The starting design is a 91-residue minibinder that lays its second helix, and the loop leading into it, against a helix and neighbouring loops of bacterial DNA-3-methyladenine glycosylase II. Nothing here has been tested at the bench: the structures and all effects on binding are computed.

Target: MKKNHLGPLTAANFPTYVHLLGARHVEMRAIINEWGIPAFWARRPGFETLFLIILQQQISLSVASVIYRRVMISLGGVSAKKVFEAGPEKLHSLGLTKQKARYCAELASAVKEKRLSIKGLERLDDSTAITLLCEQSGIGPWSSAIYLMSALKRLDVWSPGDLALRRGVEKLFPDKNVKHLADTGEKWAPYRAIAARLIWHFYNNAASSKANRDRN

Starting design: MKKITKEQLEELGRSLVVFKKLSEEELKEIAELFLKEKGFEPNYTEEDVEELVEILKVRKELEKKDEDVSTEEFLKEVKKKGFSILDSFLN

The two are predicted to dock like this:
Amino acid sequence: MKKNHLGPLTAANFPTYVHLLGARHVEMRAIINEWGIPAFWARRPGFETLFLIILQQQISLSVASVIYRRVMISLGGVSAKKVFEAGPEKLHSLGLTKQKARYCAELASAVKEKRLSIKGLERLDDSTAITLLCEQSGIGPWSSAIYLMSALKRLDVWSPGDLALRRGVEKLFPDKNVKHLADTGEKWAPYRAIAARLIWHFYNNAASSKANRDRN
Amino acid sequence: MKKITKEQLEELGRSLVVFKKLSEEELKEIAELFLKEKGFEPNYTEEDVEELVEILKVRKELEKKDEDVSTEEFLKEVKKKGFSILDSFLN
Repeated sequence: MKKNHLGPLTAANFPTYVHLLGARHVEMRAIINEWGIPAFWARRPGFETLFLIILQQQISLSVASVIYRRVMISLGGVSAKKVFEAGPEKLHSLGLTKQKARYCAELASAVKEKRLSIKGLERLDDSTAITLLCEQSGIGPWSSAIYLMSALKRLDVWSPGDLALRRGVEKLFPDKNVKHLADTGEKWAPYRAIAARLIWHFYNNAASSKANRDRN
Repeated sequence: MKKITKEQLEELGRSLVVFKKLSEEELKEIAELFLKEKGFEPNYTEEDVEELVEILKVRKELEKKDEDVSTEEFLKEVKKKGFSILDSFLN
């Protein structure tokens, strides 16, 4: 059967792809040898996940989690129907900024009116899915990439606006100009999402290990 | 207990208008979730949670005056008050 995209990742196949990437790239093999394979993280596809991704923009996950729970309880669930019926003023009263409340209400409208098929994204290639998601107010390249990586579990998606990813690439290649690589992840195609997960793993562990060494 | 870094505090402080709408109980929940998420378990106490709640209240009070609270403004005010759970960047 011919596919329009690579994927999806699963907890079962993730280690295989990590090792495949390590066989191809010495820097990835070094991460694996030093820090092991990162835990596989994923989210369910759906409106709930896109709502949460919008909510999480530029704030901590702990704050977003509490606001999300307030919305869940107040509306009796986070579906396109319930969010559309609530409207942006109600979302704002529950703790979303006016801007995020508008974005979530507009997304809900798009889904309810079938201008966006969230289920349909699963059958699209990465670039087409990202293009459709980016047409929604409040969803940009970073948010689209996070959805494809976490919810659709795609293999070859990169998130160029991610600060930790950029800093991780810079740390991996401290003696090189890596601006283009940090923006695109191109050397790690067709497994750019695996590379991103490994680079996040590296960045988080390298920072912690450095702090421990400095204390000794 | 390891200390909360400047970067971690910046992450907490980026929400606009959010904290003034939150109850004390919700601020405590945020504090506990944050310490768990950032790997401070099991090495924090109830007193550490209470101190972090007081940091979140700094943000909440600033939001009452001006919804456009910058991260720099938040960090500056937190620095003035001096909290033991924060990295030594206060000095």

The binder's first helix reaches the target's Gln58 and Ser60, and the following loop covers Ile59, Val63, Ile67 and Thr97. Along the binder's second helix, Ile30 and Leu33 supply nonpolar contact, while Glu26 and Glu29 pair with the target's Arg70 and Arg69. Mutations always refer to the binder, and each candidate is made from the working design, the best so far.

We begin with E37L in the second helix, where the glutamate rests against the target's Leu61. The candidate scores below the starting design. Leucine keeps that contact, but the binder shifts, losing Arg14's hydrogen bond to the target's Gln58 backbone and its loop contacts with Thr97 and Arg70. Matching one leucine with another apparently does not repay the disturbance.

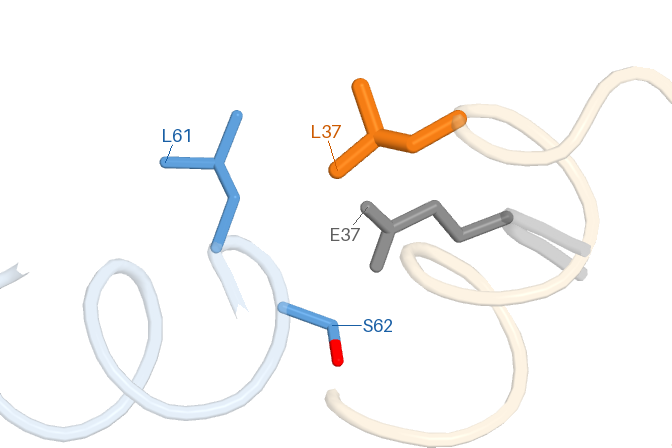
E37L beside the target's Leu61 and Ser62, with the old side chain gray, the new one orange and target residues blue. Only one of the repeated predictions is pictured each time, with dashes for its possible hydrogen bonds; the description keeps to bonds found in a majority of the models.

Next come F19L, E26A and E37P together. Phe19 touches the target's Val63, Glu26 lies on Val66 and pairs with Arg70, and Glu37 meets Leu61. This combination scores far below the working design and cannot be placed reliably. Removing a salt bridge and putting proline in a helix are both plausible causes.

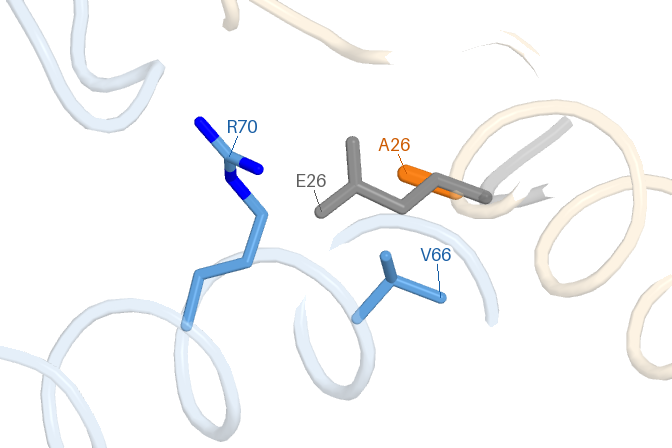
E26A with the target's Val66 and Arg70.

S15M, L22D and E26W replace a loop serine that touches the target's Ile59 and both residues contacting Arg70. The score falls below the working design's. The binder docks differently, with Met15 on the target's Val26, Glu27 and Leu172, Trp26 on Ala30 and Asn33, and Asp22 without a steady partner. Losing the grip around Arg70 may have let it wander.

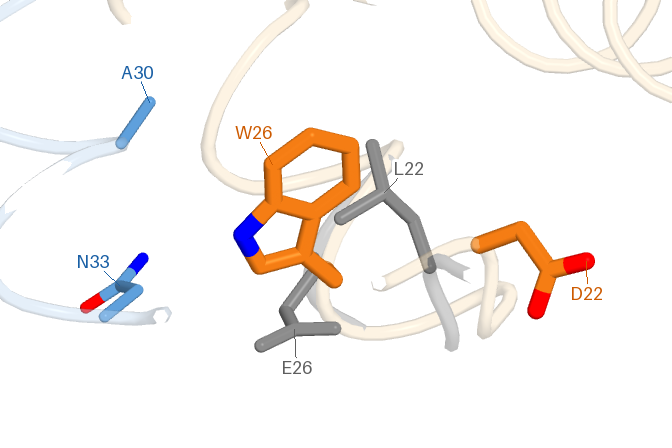
E26W and L22D with the target's Ala30 and Asn33, the old binder overlaid on the new pose.

Another candidate combines L12Q, F19L and E29R. Leu12 grazes the target's Ser60, Ser62 and Val63, Phe19 sits on Val63, and Glu29 contacts Val66 and Arg69. It scores far below the working design, with no dependable pose. An arginine facing Arg69 would turn attraction into repulsion, though the other mutations may contribute.

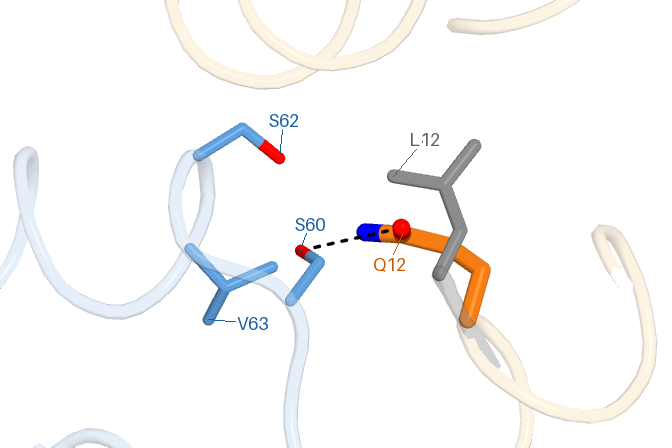
L12Q near the target's Ser60, Ser62 and Val63.

E11D, S15R and V17R alter residues lying against the target's Ser60, Ile59 and Thr97, respectively. Together they score far below the working design. No clear binding mode emerges, perhaps because two long, charged side chains are hard to fit where small neutral ones sat.

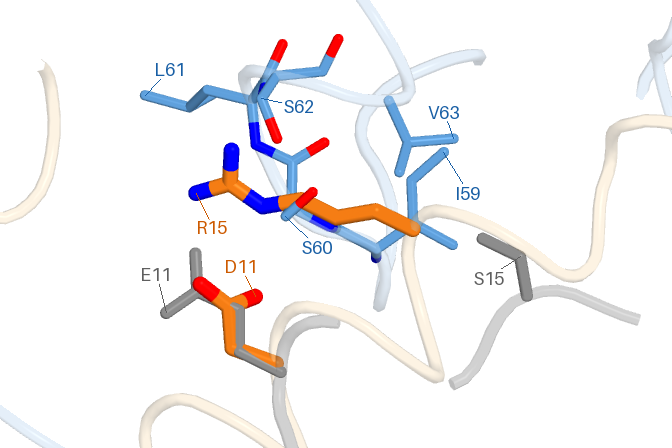
S15R and E11D overlaid on the earlier design's pose, with target residues Ile59 through Val63.

E7W changes a first-helix glutamate that has no lasting contact with the target. The candidate scores about level with the working design and is not kept. Tryptophan only brushes the target's Arg167, probably burying too little surface to matter.

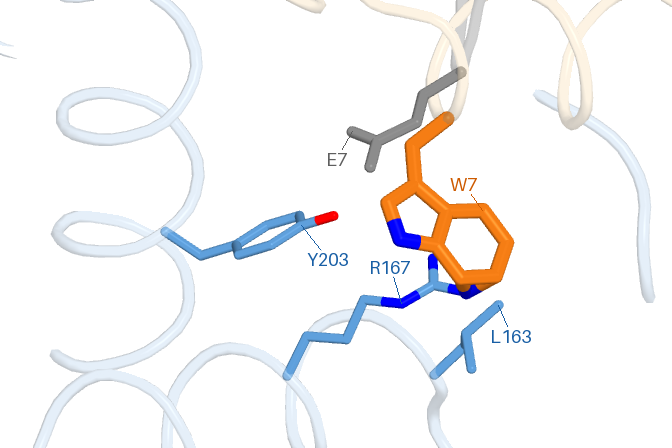
E7W with the target's Leu163, Arg167 and Tyr203.

F34N replaces a second-helix phenylalanine that just reaches the target's Ser62. It scores below the working design. Asparagine hydrogen-bonds to Ser62 and the loop finds new contacts, but Arg14 loses the target's Gln58 backbone and Val17 leaves Thr97. The aromatic ring may help support the binder's own shape.

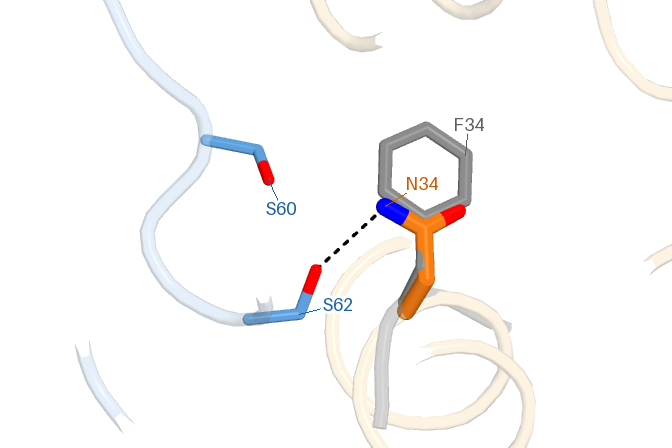
F34N beside the target's Ser60 and Ser62.

Now take S15Q, E26D and L86V. Ser15 touches the target's Ile59, Glu26 contacts Val66 and Arg70, and Leu86 has no steady target partner. This candidate scores above the starting design and becomes the working design, with all three mutations. Gln15 spans the target's Ile59, Ser60 and Val63, hydrogen-bonding to both the backbone and side chain of Ser60. Asp26 keeps the salt bridge, and Val86 stays out of contact. The binder's Leu16 now pairs backbone to backbone with Gln58, while the earlier contacts of Glu11, Arg14 and Val17 with Ser60, Gln58 and Thr97 go. Glutamine's reach and amide group offer an attractive explanation, but no mutation was tested alone.

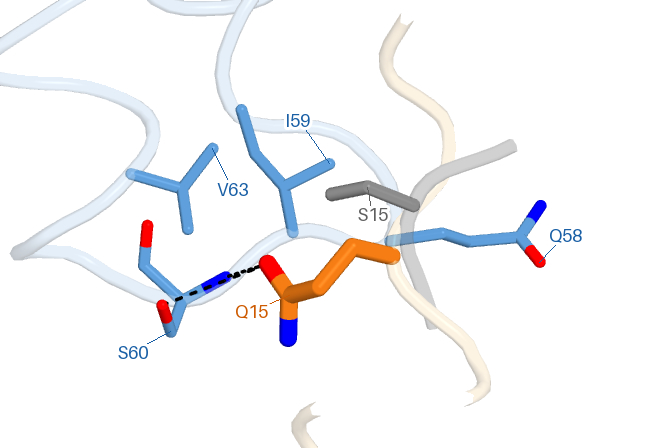
S15Q with the target's Gln58, Ile59, Ser60 and Val63.

K2E reverses the charge of a lysine that now lies near the target's similarly charged Arg215. The result scores below the working design. Glu2 makes only glancing contact with Arg215 and forms no salt bridge; the contacts do not explain the drop.

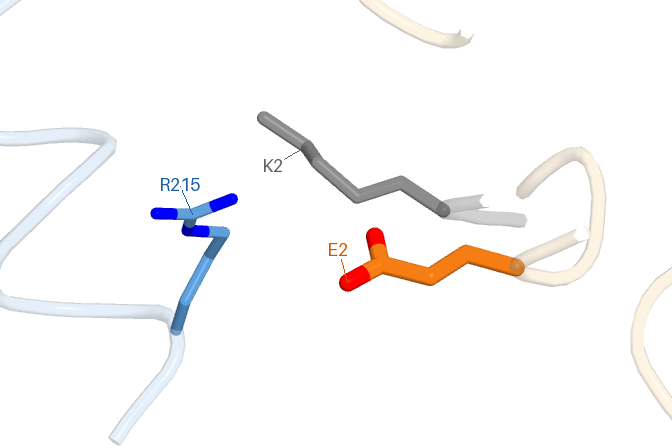
K2E and the target's Arg215.

V18L enlarges a loop valine that now sits on the target's His92 and Gly95 and shares a backbone hydrogen bond with Gly95. It scores far below the working design. Leucine retains that bond and the His92 contact but no longer nestles against Gly95, and Gln15 loses its hydrogen bond to the target's Ser60 side chain. The longer residue probably seats the loop differently, at a cost that new contacts elsewhere do not cover.

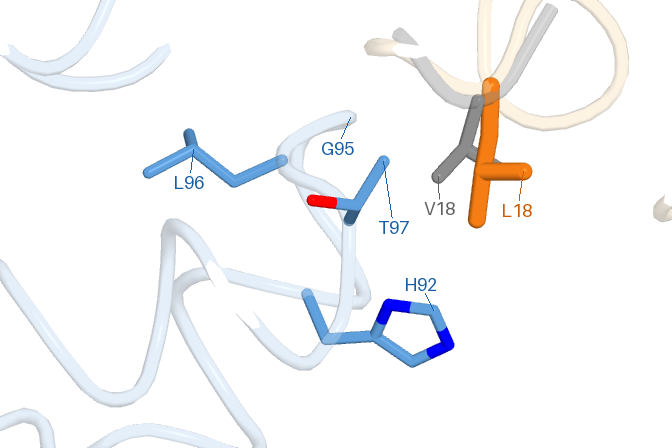
V18L with the target's His92, Gly95, Leu96 and Thr97.

V18G removes the same valine's side chain, alongside K20N and K64E at loop lysines with no stable target contact. The trio scores far below the working design and yields no trustworthy pose. Glycine would give up packing and loosen the loop, which fits a preference for valine here without isolating it.

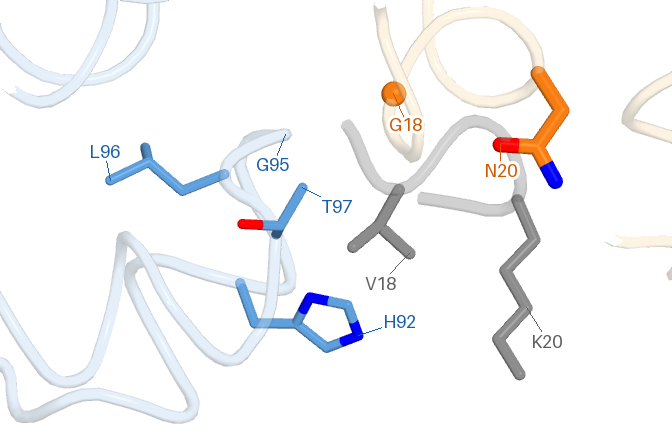
V18G and K20N with the target's His92, Gly95, Leu96 and Thr97.

E61K reverses a charge in the binder's third helix, where the glutamate has no regular contact with the target. The candidate scores above the working design and takes its place. Lys61 makes no steady contact either, yet Val18 gains the target's Thr97, Lys21 gains Gly95, and Glu37 hydrogen-bonds to Ser62. Lys2 moves away from Arg215, and Gln15 loses some packing against Ser60. The effect looks indirect, perhaps through charge interactions within the binder.

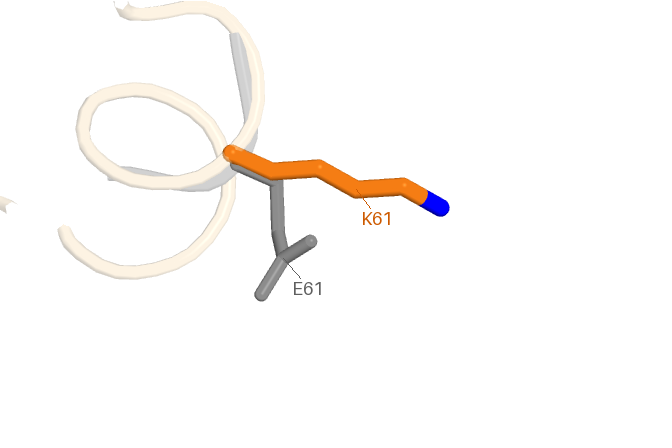
E61K, with no target residue near enough to be drawn.

V17T, D26E and I30M act on residues facing the target helix: Val17 touches Val63 and Ile67, Asp26 meets Val66 and Arg70, and Ile30 covers Val63 and Val66. They score far below the working design. Met30 keeps its partners and Glu26 keeps the salt bridge, but Glu26 leaves Val66 and Thr17 merely skims the target's His92, Gly95 and Leu96. Val18, Lys21 and Leu22 also lose contacts, suggesting that these modest changes collectively unseat the loop.

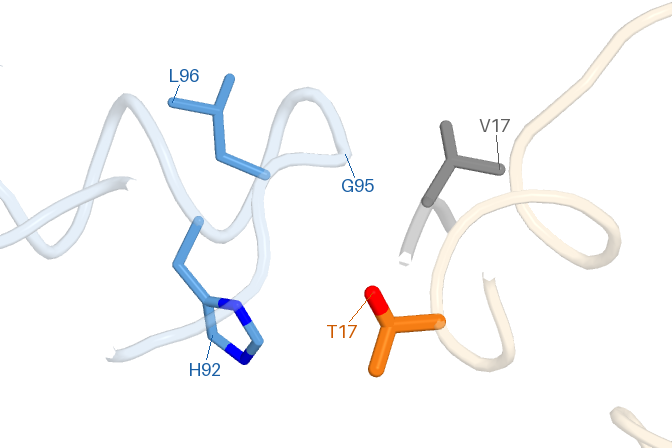
V17T with the target's His92, Gly95 and Leu96, the old binder overlaid on the new pose.

E29D, L33R and E37D run along the second helix, where Glu29 contacts the target's Val66 and Arg69, Leu33 lies on Ser62, and Glu37 hydrogen-bonds to Ser62. The score lands far below the working design's, and the placement is uncertain. Shorter acids may fall short of their partners, and arginine may be unwelcome so near the target's Arg69.

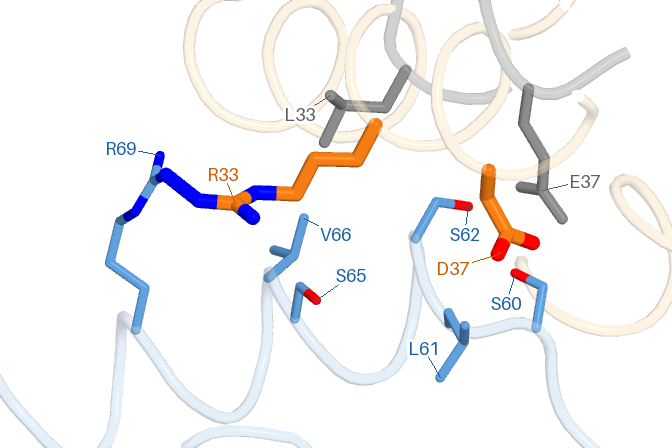
L33R and E37D with the target's Ser60, Leu61, Ser62, Ser65, Val66 and Arg69.

L33V alone shortens the leucine lying on the target's Ser62. It scores below the working design. Valine still touches Ser62, but Glu37 loses its hydrogen bonds there and Leu22 comes off the target's Ile67. A shorter, beta-branched residue, less comfortable in a helix, may alter how that helix sits.

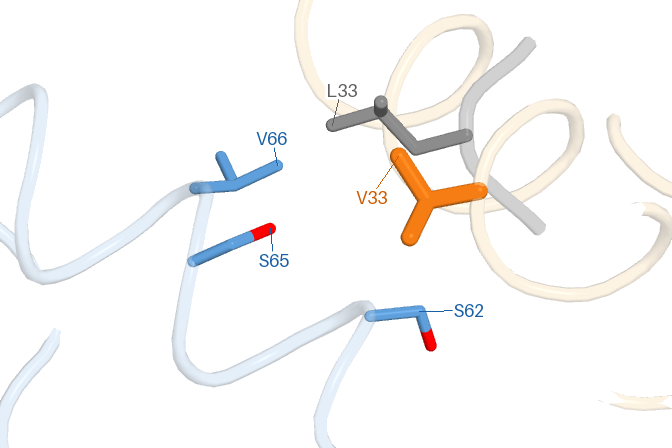
L33V with the target's Ser62, Ser65 and Val66.

K21E concerns a loop lysine that lies across the target's Ser93 and Gly95 while its backbone hydrogen-bonds to Arg70. This one scores below the working design. Glutamate preserves the bond and the Ser93 contact but misses Gly95, and Val18 loses the target's Thr97. Lysine's long aliphatic stem probably covers this surface better.

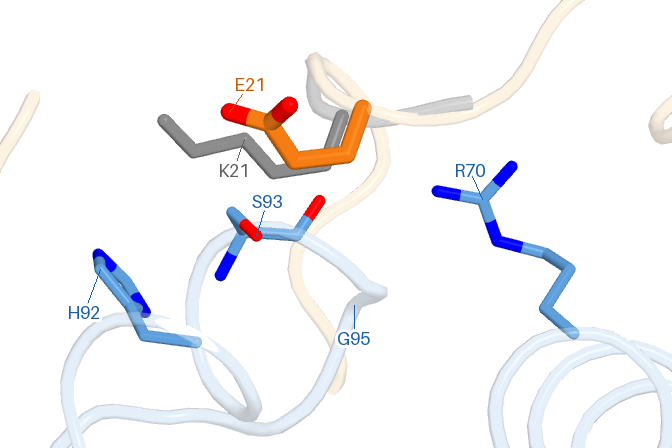
K21E with the target's Arg70, His92, Ser93 and Gly95.

E7Q, V17S and K21S change the noncontacting Glu7, the valine on the target's Val63 and Ile67, and that same lysine. The candidate scores far below the working design, with no convincing docked arrangement. Two serines likely leave the loop too little nonpolar surface.

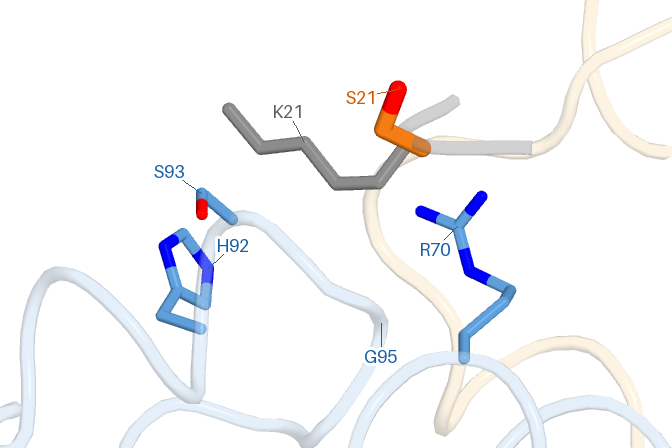
K21S overlaid on the earlier design's pose, with the target's Arg70, His92, Ser93 and Gly95.

L16M, V17T and F34Y arrive together. Leu16 rests on the target's Gln58 and uses its backbone to hydrogen-bond with Gln58 and Lys100, Val17 touches Val63 and Ile67, and Phe34 grazes Ser62. The combination scores on a par with the working design and is not adopted. Met16 keeps those bonds and adds packing on Lys100, Thr17 trades Ile67 for a hydrogen bond to the Gly95 backbone, and Tyr34 lies against Ser60 and Ser62. Gains and losses may cancel, and threonine at 17 is evidently tolerable in some company.

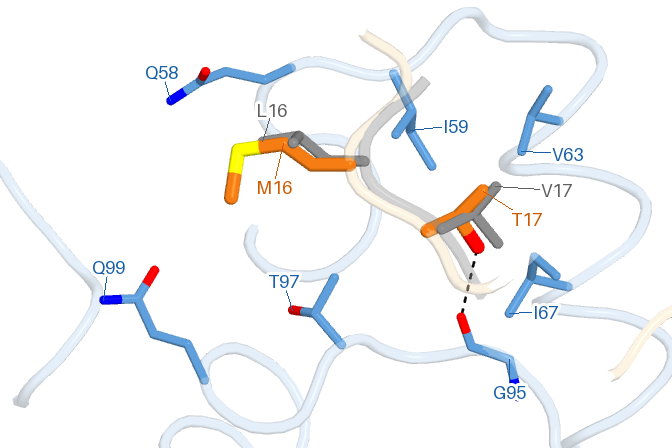
L16M and V17T with the target's Gln58, Ile59, Val63, Ile67, Gly95, Thr97 and Gln99.

The best design overall carries S15Q, E26D, E61K and L86V. It scores far above the start, and its interface is predicted with confidence.

Final design: MKKITKEQLEELGRQLVVFKKLSEEDLKEIAELFLKEKGFEPNYTEEDVEELVEILKVRKKLEKKDEDVSTEEFLKEVKKKGFSIVDSFLN

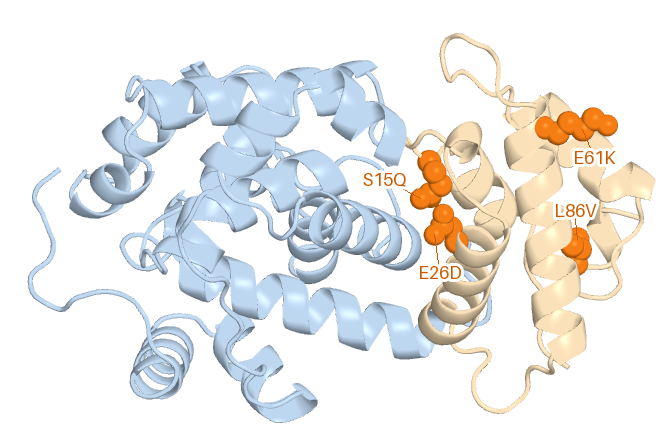
The final complex, with the target pale blue, the binder pale orange and the side chains that differ from the start as orange spheres.

For this target, the predictions favor a closely fitted loop beside a helix. In the loop, they favor glutamine at 15 to hydrogen-bond with the target's Ser60, and backbones at 16 and 18 placed to pair with Gln58 and Gly95. Position 18 suits a compact valine, and 21 a long lysine across Ser93 and Gly95. Val17, Leu22 and Ile30 provide nonpolar cover for the target's Val63, Val66 and Ile67.

On the binder's helix, the preferred pattern is acids at 26 and 29 facing Arg70 and Arg69, leucine at 33, an aromatic ring at 34, and glutamate at 37 for Ser62. Farther along, the binder's Glu67 reaches the target's His92, Thr97 and Lys98, though it was never varied, and lysine at 61 helps without a direct contact.

The predictions argue against enlarging Val18, shortening Leu33, making 21 acidic, or putting asparagine at 34 or leucine at 37. Less certainly, since the evidence comes from combined mutations, they discourage removing the acids opposite the arginines or stripping side chains from the loop. A substitution that looks complementary in isolation can still lower predicted binding if it disturbs how that loop sits.